# Editing a minibinder against quinol monooxygenase YgiN

The target is the bacterial quinol monooxygenase YgiN: MKTMNNTIHIVVELVAQEGKFDEMKDIFSELASATREEKGVISYSFIEDENRKNTLLSVEEWQDEESEKKHWDTPHLKSALKKANEVFASEPIVHKGKKII

The starting binder is: MSIAEQVVRLLEEIEAKAKKVRGDARRTVEEVRRAFEEGGESGRTDIKVFVIVVRLKRKAKGEPEEVARLFDRIFDVLYDNN

Here is the predicted structure of the unmutated complex.
């Protein structure tokens, strides 16, 4: 039985400019729809941070590092980021790790 | 010209033309060079560089229009595969 111990977990903190949060949500909603069609995605979602204004958190789980690396080369991610650079208040903060607990 | 060389050249143009963020642009050139040296030319590195460049762009608010167009060209180089 294959274990999930080699899965890749990503959290990205995305902060929108005041007045741009809905636009940011639309951009990343489209990204999420395209991303779920990728081979090797286990889960890919965005949550609104309850405590920080204008903030989305991606919560991502990938089967392996190769699948996650391929995601970073996709045209749908590149297109989303090209649009999103106009709505960010600050640079995205990326956390990547392996599940240990 | 590689993606790395194109991005660095455009950042050096930003450094040369900027009125307010010259030092930040210079530091950004060095940081981007290190990112490509460490990670090579891959989608992961391109995204890391995108993040670094967005940081500079936010500080460059109010710079001349030609500086804004240089940022657009950088993003085109990183993501013009659509």
């Amino acid at each position: 039985m294959k274990t999930m111990n080699n899965t890749i977990h990503i959290v990205v903190e995305l902060v929108a400019q005041e007045g741009k949060f809905d636009e940011m949500k639309d951009i990343f909603s489209e990204l999420a729809s395209a991303t779920r069609e990728e081979k090797g995605v286990i889960s890919y979602s965005f949550i609104e941070d309850e405590n920080r204004k204008n903030t989305l958190l991606s919560v991502e789980e990938w089967q392996d590092e190769e699948s996650e690396k391929k995601h970073w080369d996709t045209p749908h991610l590149k297109s989303a980021l090209k649009k999103a650079n106009e709505v960010f208040a600050s640079e995205p903060i990326v956390h990547k790790g392996k599940k240990i607990i | 010209m590689s993606i790395a060389e194109q991005v660095v050249r455009l950042l050096e143009e930003i450094e040369a033309k900027a009125k307010k963020v010259r030092g930040d642009a210079r530091r950004t050139v060095e940081e981007v060079r290190r990112a490509f040296e460490e990670g090579g030319e891959s989608g992961r590195t391109d995204i890391k560089v995108f993040v670094i460049v967005v940081r500079l762009k936010r500080k460059a608010k109010g710079e001349p229009e030609e500086v804004a167009r240089l940022f657009d060209r950088i993003f085109d180089v990183l993501y013009d595969n659509n």

All structures and outcomes here come from computation, not from experiment.

## 1. Phe50 to Met

Phe50, in the binder's third helix, rests against the target's Leu81, Asn85 and Phe88. Is binding lost with Met in its place?

Yes, predicted binding declines, and the starting design remains the running best. No reliable bound arrangement emerges, but a flexible Met probably fills this patch less well than a ring.

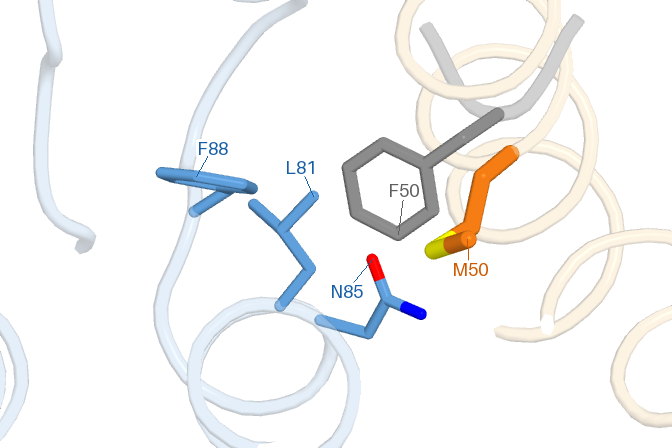
Binder Phe50 to Met, with the old side chain gray, the new one orange, and target Leu81, Asn85 and Phe88 blue. Here and below, any dashes link polar atoms that lie close in one sampled model; only those that persist from model to model count as bonds in the text.

## 2. Val51 to His

Next door, binder Val51 sits against the target's Glu91 and Pro92. Does His here enhance binding?

No, it sharply reduces predicted binding. The variant cannot be placed with confidence; His may be too bulky for this spot.

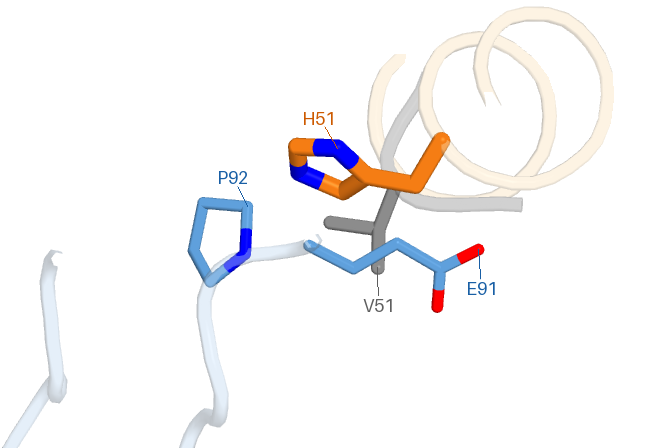
Binder Val51 to His, beside target Glu91 and Pro92.

## 3. Arg55 to Glu

A turn along the helix, binder Arg55 lies against target Glu91. What happens when it becomes Glu?

Predicted binding is badly impaired, and the complex is uncertain. Repulsion between the two acidic side chains plausibly contributes.

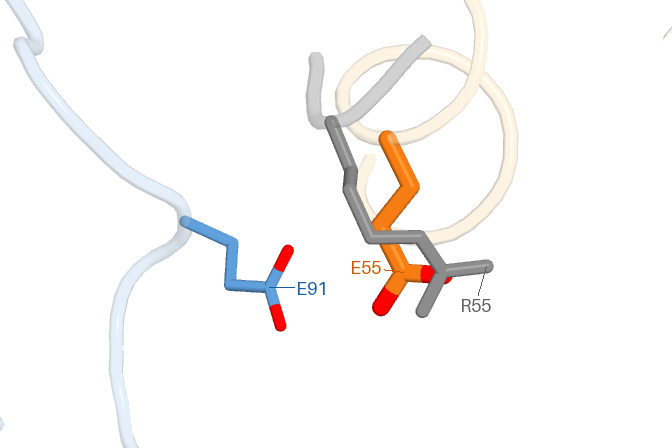
Binder Arg55 to Glu, beside target Glu91.

## 4. Gly43 to Ile

Early in the third helix, binder Gly43 makes a backbone hydrogen bond to target Asp73. Does Ile here cost binding?

Yes, predicted binding falls steeply, leaving no trustworthy fit. Having no side chain probably lets Gly approach more closely than branched Ile can.

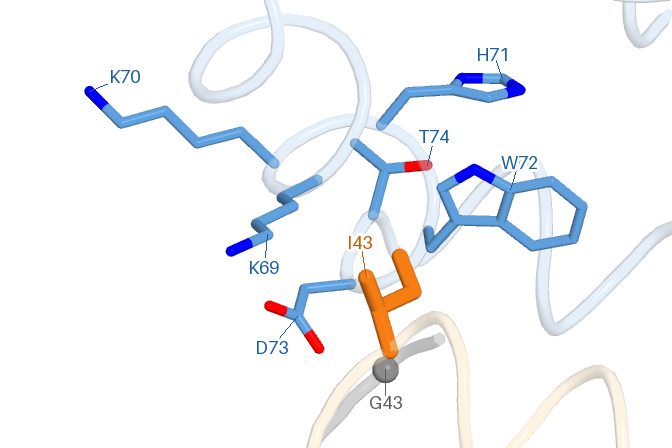
Binder Gly43 to Ile, laid onto the earlier design's pose, with target residues Lys69 through Thr74.

## 5. Phe75 to Thr

In the binder's fourth helix, Phe75 leans on target Asn85. Does the Thr variant bind better?

No, it is predicted to bind far worse. Its contacts are unresolved, but Thr is probably too short to replace the ring, and it is less suited to a helix.

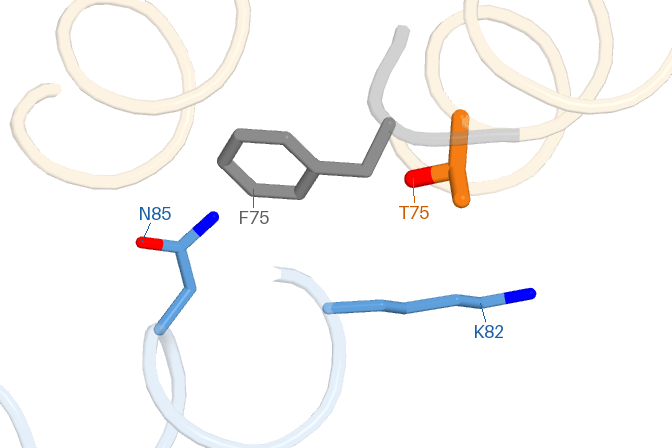
Binder Phe75 to Thr, near target Lys82 and Asn85.

## 6. Phe50 to Gln

This round returns to binder Phe50 and its contacts with target Leu81, Asn85 and Phe88. How does Gln fare there?

Predicted binding is greatly impaired, with no dependable placement. A polar amide is likely a poor partner for this mostly greasy patch.

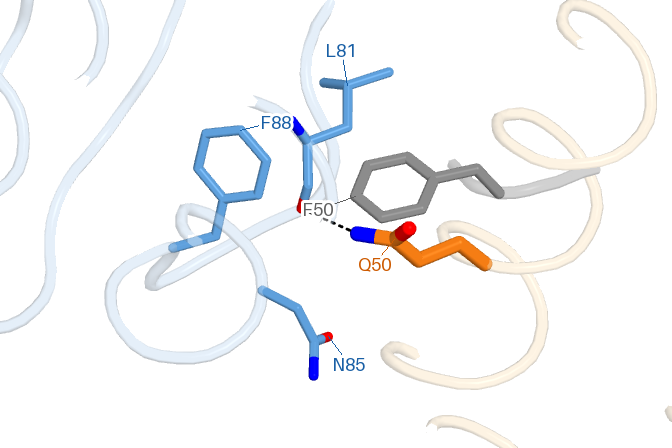
Binder Phe50 to Gln, with target Leu81, Asn85 and Phe88.

## 7. Arg55 to Leu

Is binding lost when binder Arg55, which touches target Glu91, becomes Leu?

Yes, predicted binding drops heavily, and the binder's position is unclear. Since neutral Leu suffers as Glu does, repulsion cannot be the whole story. Arg's length or positive charge may matter in itself.

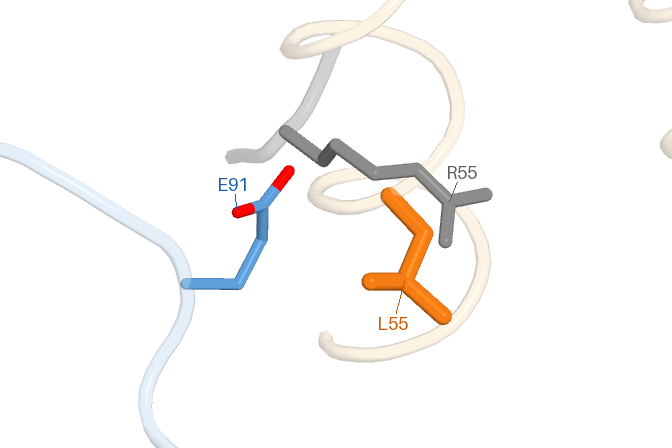
Binder Arg55 to Leu, beside target Glu91.

## 8. Val54 to Asn

Val54, in the binder's third helix, nestles against target Phe88 and Glu91. Does Asn strengthen binding?

No, predicted binding is much weaker, and no convincing complex forms. A small polar group may lose nonpolar contact without gaining hydrogen bonds in return.

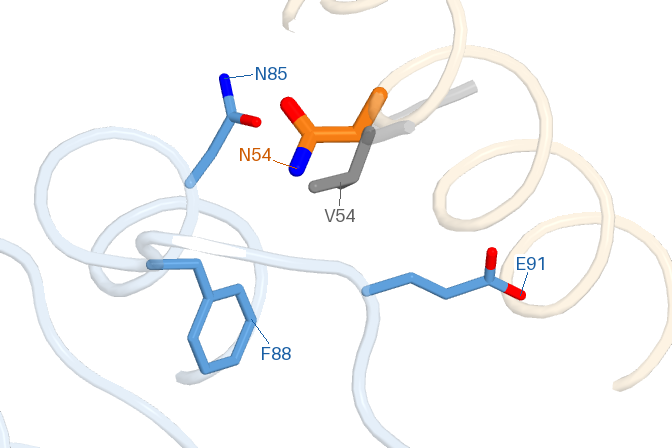
Binder Val54 to Asn, with target Asn85, Phe88 and Glu91.

## 9. Leu78 to Tyr

Leu78, in the binder's fourth helix, has no consistent contact with the target. What does Tyr do here?

It impairs predicted binding, so the starting design is still the running best. The complex is uncertain, and contacts offer no explanation.

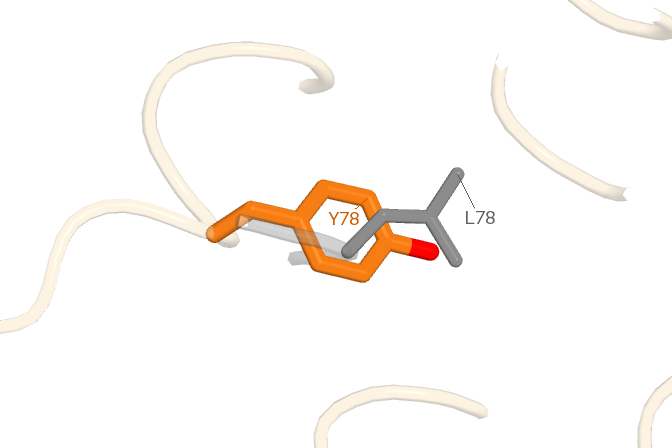
Binder Leu78 to Tyr, with no target residue near enough to draw.

## 10. Arg44 to Glu

Arg44, in the binder's third helix, forms a salt bridge with target Glu68 and touches Trp72, while sitting near the target's positive Lys96. Is binding lost with Glu?

No, predicted binding improves, and the edit joins the running best. Glu44 only grazes target Lys69 and Trp72, while binder Arg58 gains contact with target Ser90. The benefit may come mainly from removing a positive charge near Lys96.

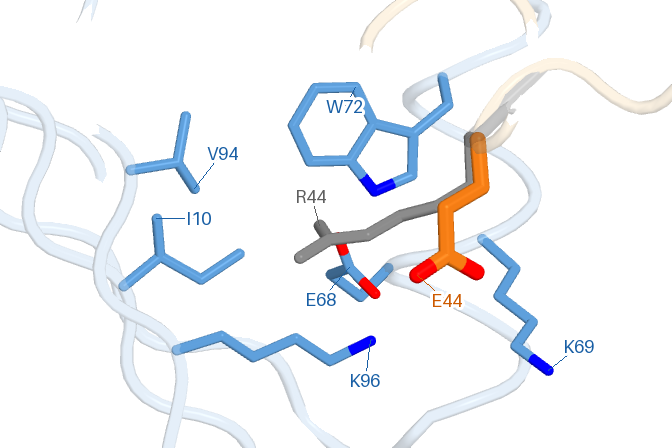
Binder Arg44 to Glu, with target residues including Glu68, Lys69, Trp72 and Lys96.

## 11. Val54 to Tyr

In the new running best, binder Val54 touches target Glu91. Does Tyr enhance binding?

No, predicted binding is about the same, and Val stays. Tyr contacts target Asn85, Phe88, Ser90 and Glu91, and hydrogen bonds to the backbone of Asn85 and Phe88. Binder Arg55 also gains a salt bridge to target Glu91.

Losses elsewhere seem to cancel this out: binder Phe50 parts from target Leu81 and Asn85, and binder Lys57 loses its salt bridge to target Glu86.

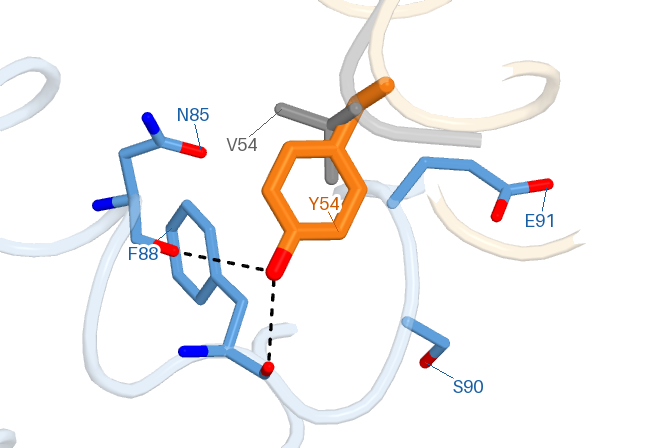
Binder Val54 to Tyr, with target Asn85, Phe88, Ser90 and Glu91.

## 12. Arg55 to Pro

Binder Arg55 still lies along target Glu91. What is the effect of Pro?

Predicted binding is severely impaired, with no settled fit. Pro removes the long, positive side chain and, lacking a backbone NH, probably disrupts the helix too.

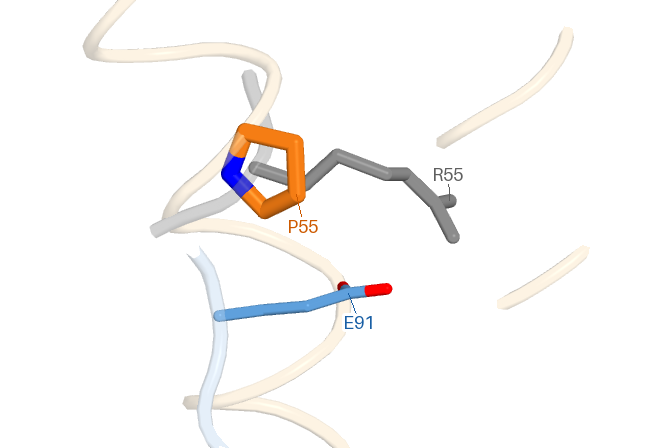
Binder Arg55 to Pro, beside target Glu91.

## 13. Leu78 to Phe

Does binding suffer when binder Leu78, which has no regular target partner, becomes Phe?

Yes, predicted binding declines. Phe just brushes target Lys78, and binder Asp46 ends up near the similarly charged target Asp73. As with Tyr, the cause is unclear, though a ring here might disturb the binder's own packing.

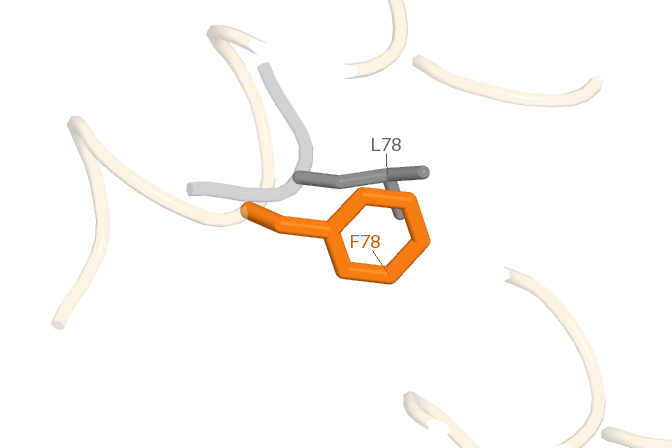
Binder Leu78 to Phe, with no target residue close enough to show.

## 14. Ile47 to Phe

Ile47, in the binder's third helix, contacts target Trp72 in the running best. Does Phe enhance binding?

Yes, it greatly enhances predicted binding, and it is carried forward with Glu44. The ring keeps target Trp72 and reaches Leu81 and Val94, probably filling this hydrophobic surface more completely. Elsewhere, binder Lys57 gains a hydrogen bond to the backbone of target Asn85, though binder Glu44 now sits near the negative target Glu68.

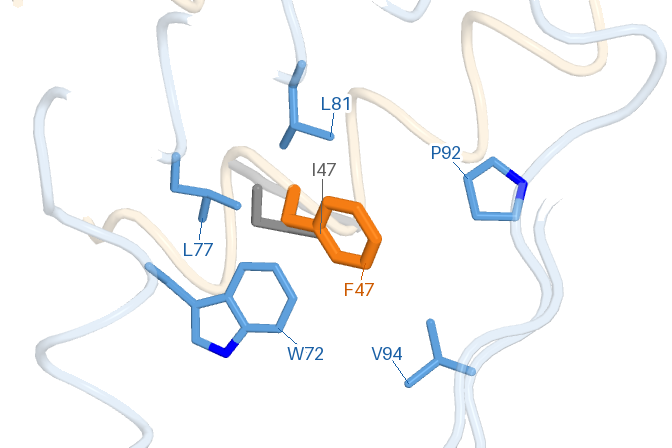
Binder Ile47 to Phe, with target Trp72, Leu77, Leu81, Pro92 and Val94.

## 15. Asp76 to Glu

Asp76, in the binder's fourth helix, forms a salt bridge with target Lys82. How does the longer Glu compare?

Predicted binding is essentially unchanged, so Asp stays. Glu makes no lasting target contact, suggesting that this salt bridge contributes little.

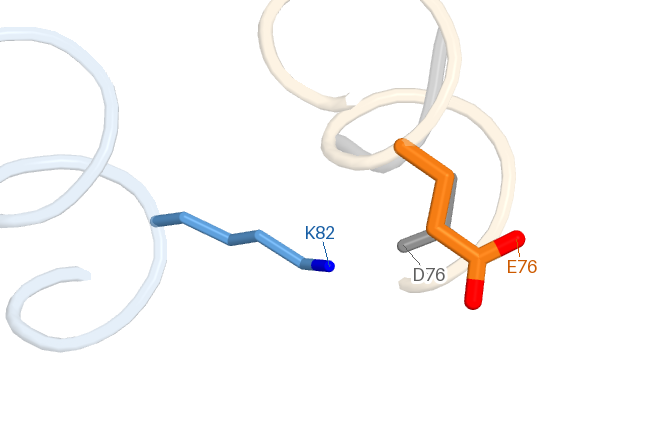
Binder Asp76 to Glu, near target Lys82.

## 16. Val51 to Tyr

Binder Val51 still meets target Glu91 and Pro92. Is binding lost with Tyr?

Yes, predicted binding falls sharply. Tyr touches target Ser90, Glu91 and Pro92 and hydrogen bonds to the Glu91 backbone. However, binder Phe47 trades target Val94 for Pro92, binder Val54 leaves target Glu91, and binder Glu44 loses a salt bridge to target Lys69. As with His, a bulky ring probably upsets the surrounding fit.

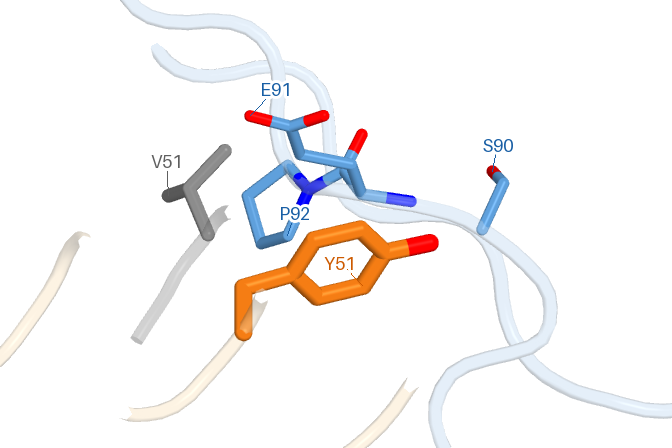
Binder Val51 to Tyr, with target Ser90, Glu91 and Pro92.

## 17. Glu44 to Trp

In the running best, binder Glu44 forms salt bridges with target Lys69 and Lys96, touches Trp72 and lies near Glu68. Does Trp improve binding?

No, predicted binding hardly changes, and Glu stays. Trp keeps only the contact with target Trp72, shedding both attraction and repulsion. This supports the idea that being rid of Arg matters more than having Glu.

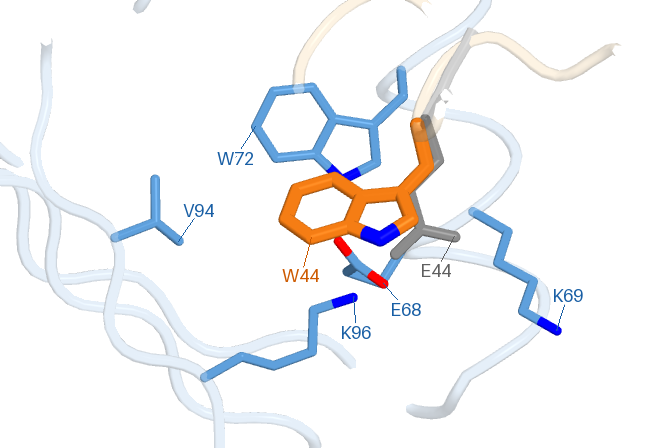
Binder Glu44 to Trp, with target Glu68, Lys69, Trp72, Val94 and Lys96.

## 18. Arg58 to Ile

Late in the third helix, binder Arg58 rests on target Ala89 and Ser90 and forms a salt bridge with Glu91. What comes of changing it to Ile?

Predicted binding improves, and the edit is kept. Ile retains target Ala89 and Ser90 but gives up the salt bridge. Contacts alone don't explain the gain; perhaps a compact, less flexible side chain settles more easily against this loop.

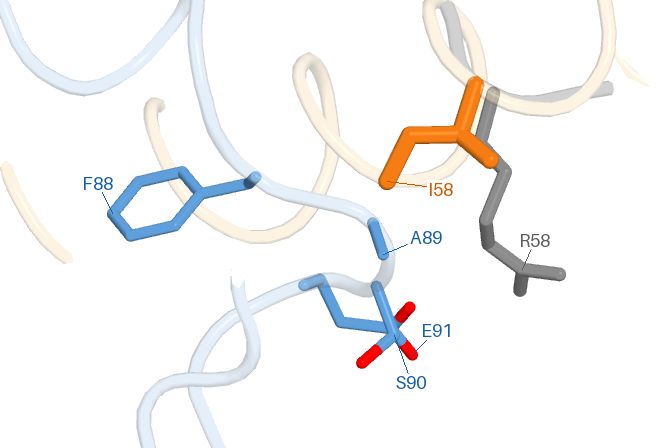
Binder Arg58 to Ile, with target Phe88, Ala89, Ser90 and Glu91.

## What YgiN wants from a binder

The overall best design combines Arg44 to Glu, Ile47 to Phe and Arg58 to Ile. It is predicted to bind far better than the start, with a confidently modelled interface.

Its sequence is: MSIAEQVVRLLEEIEAKAKKVRGDARRTVEEVRRAFEEGGESGETDFKVFVIVVRLKIKAKGEPEEVARLFDRIFDVLYDNN

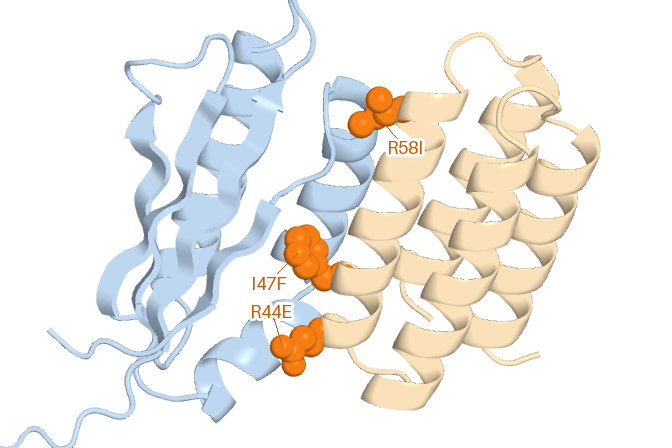
The final complex, with the target pale blue, the binder pale orange and the side chains that differ from the start as orange spheres.

The predictions favor an interface carried by the binder's third helix, with aromatic rings at its center: Phe47 against target Trp72, Leu81 and Val94, and Phe50 against target Leu81, Asn85 and Phe88. From the fourth helix, binder Phe75 adds a ring against target Asn85.

Around these, the favored binder residues are Gly at 43, compact Val at 51, Val or Tyr at 54, Arg at 55 beside target Glu91, and Ile over Arg at 58. Position 44, near the target's lysines, does better without Arg and accepts either Glu or Trp. Position 76 takes either acid.

On the binder, the predictions argue against bulk at 43, rings at 51 or 78, a small polar residue at 54, and giving up Phe50, Arg55 or Phe75. They also favor judging each edit across the whole interface, since contacts gained at one position can be offset by losses at its neighbors.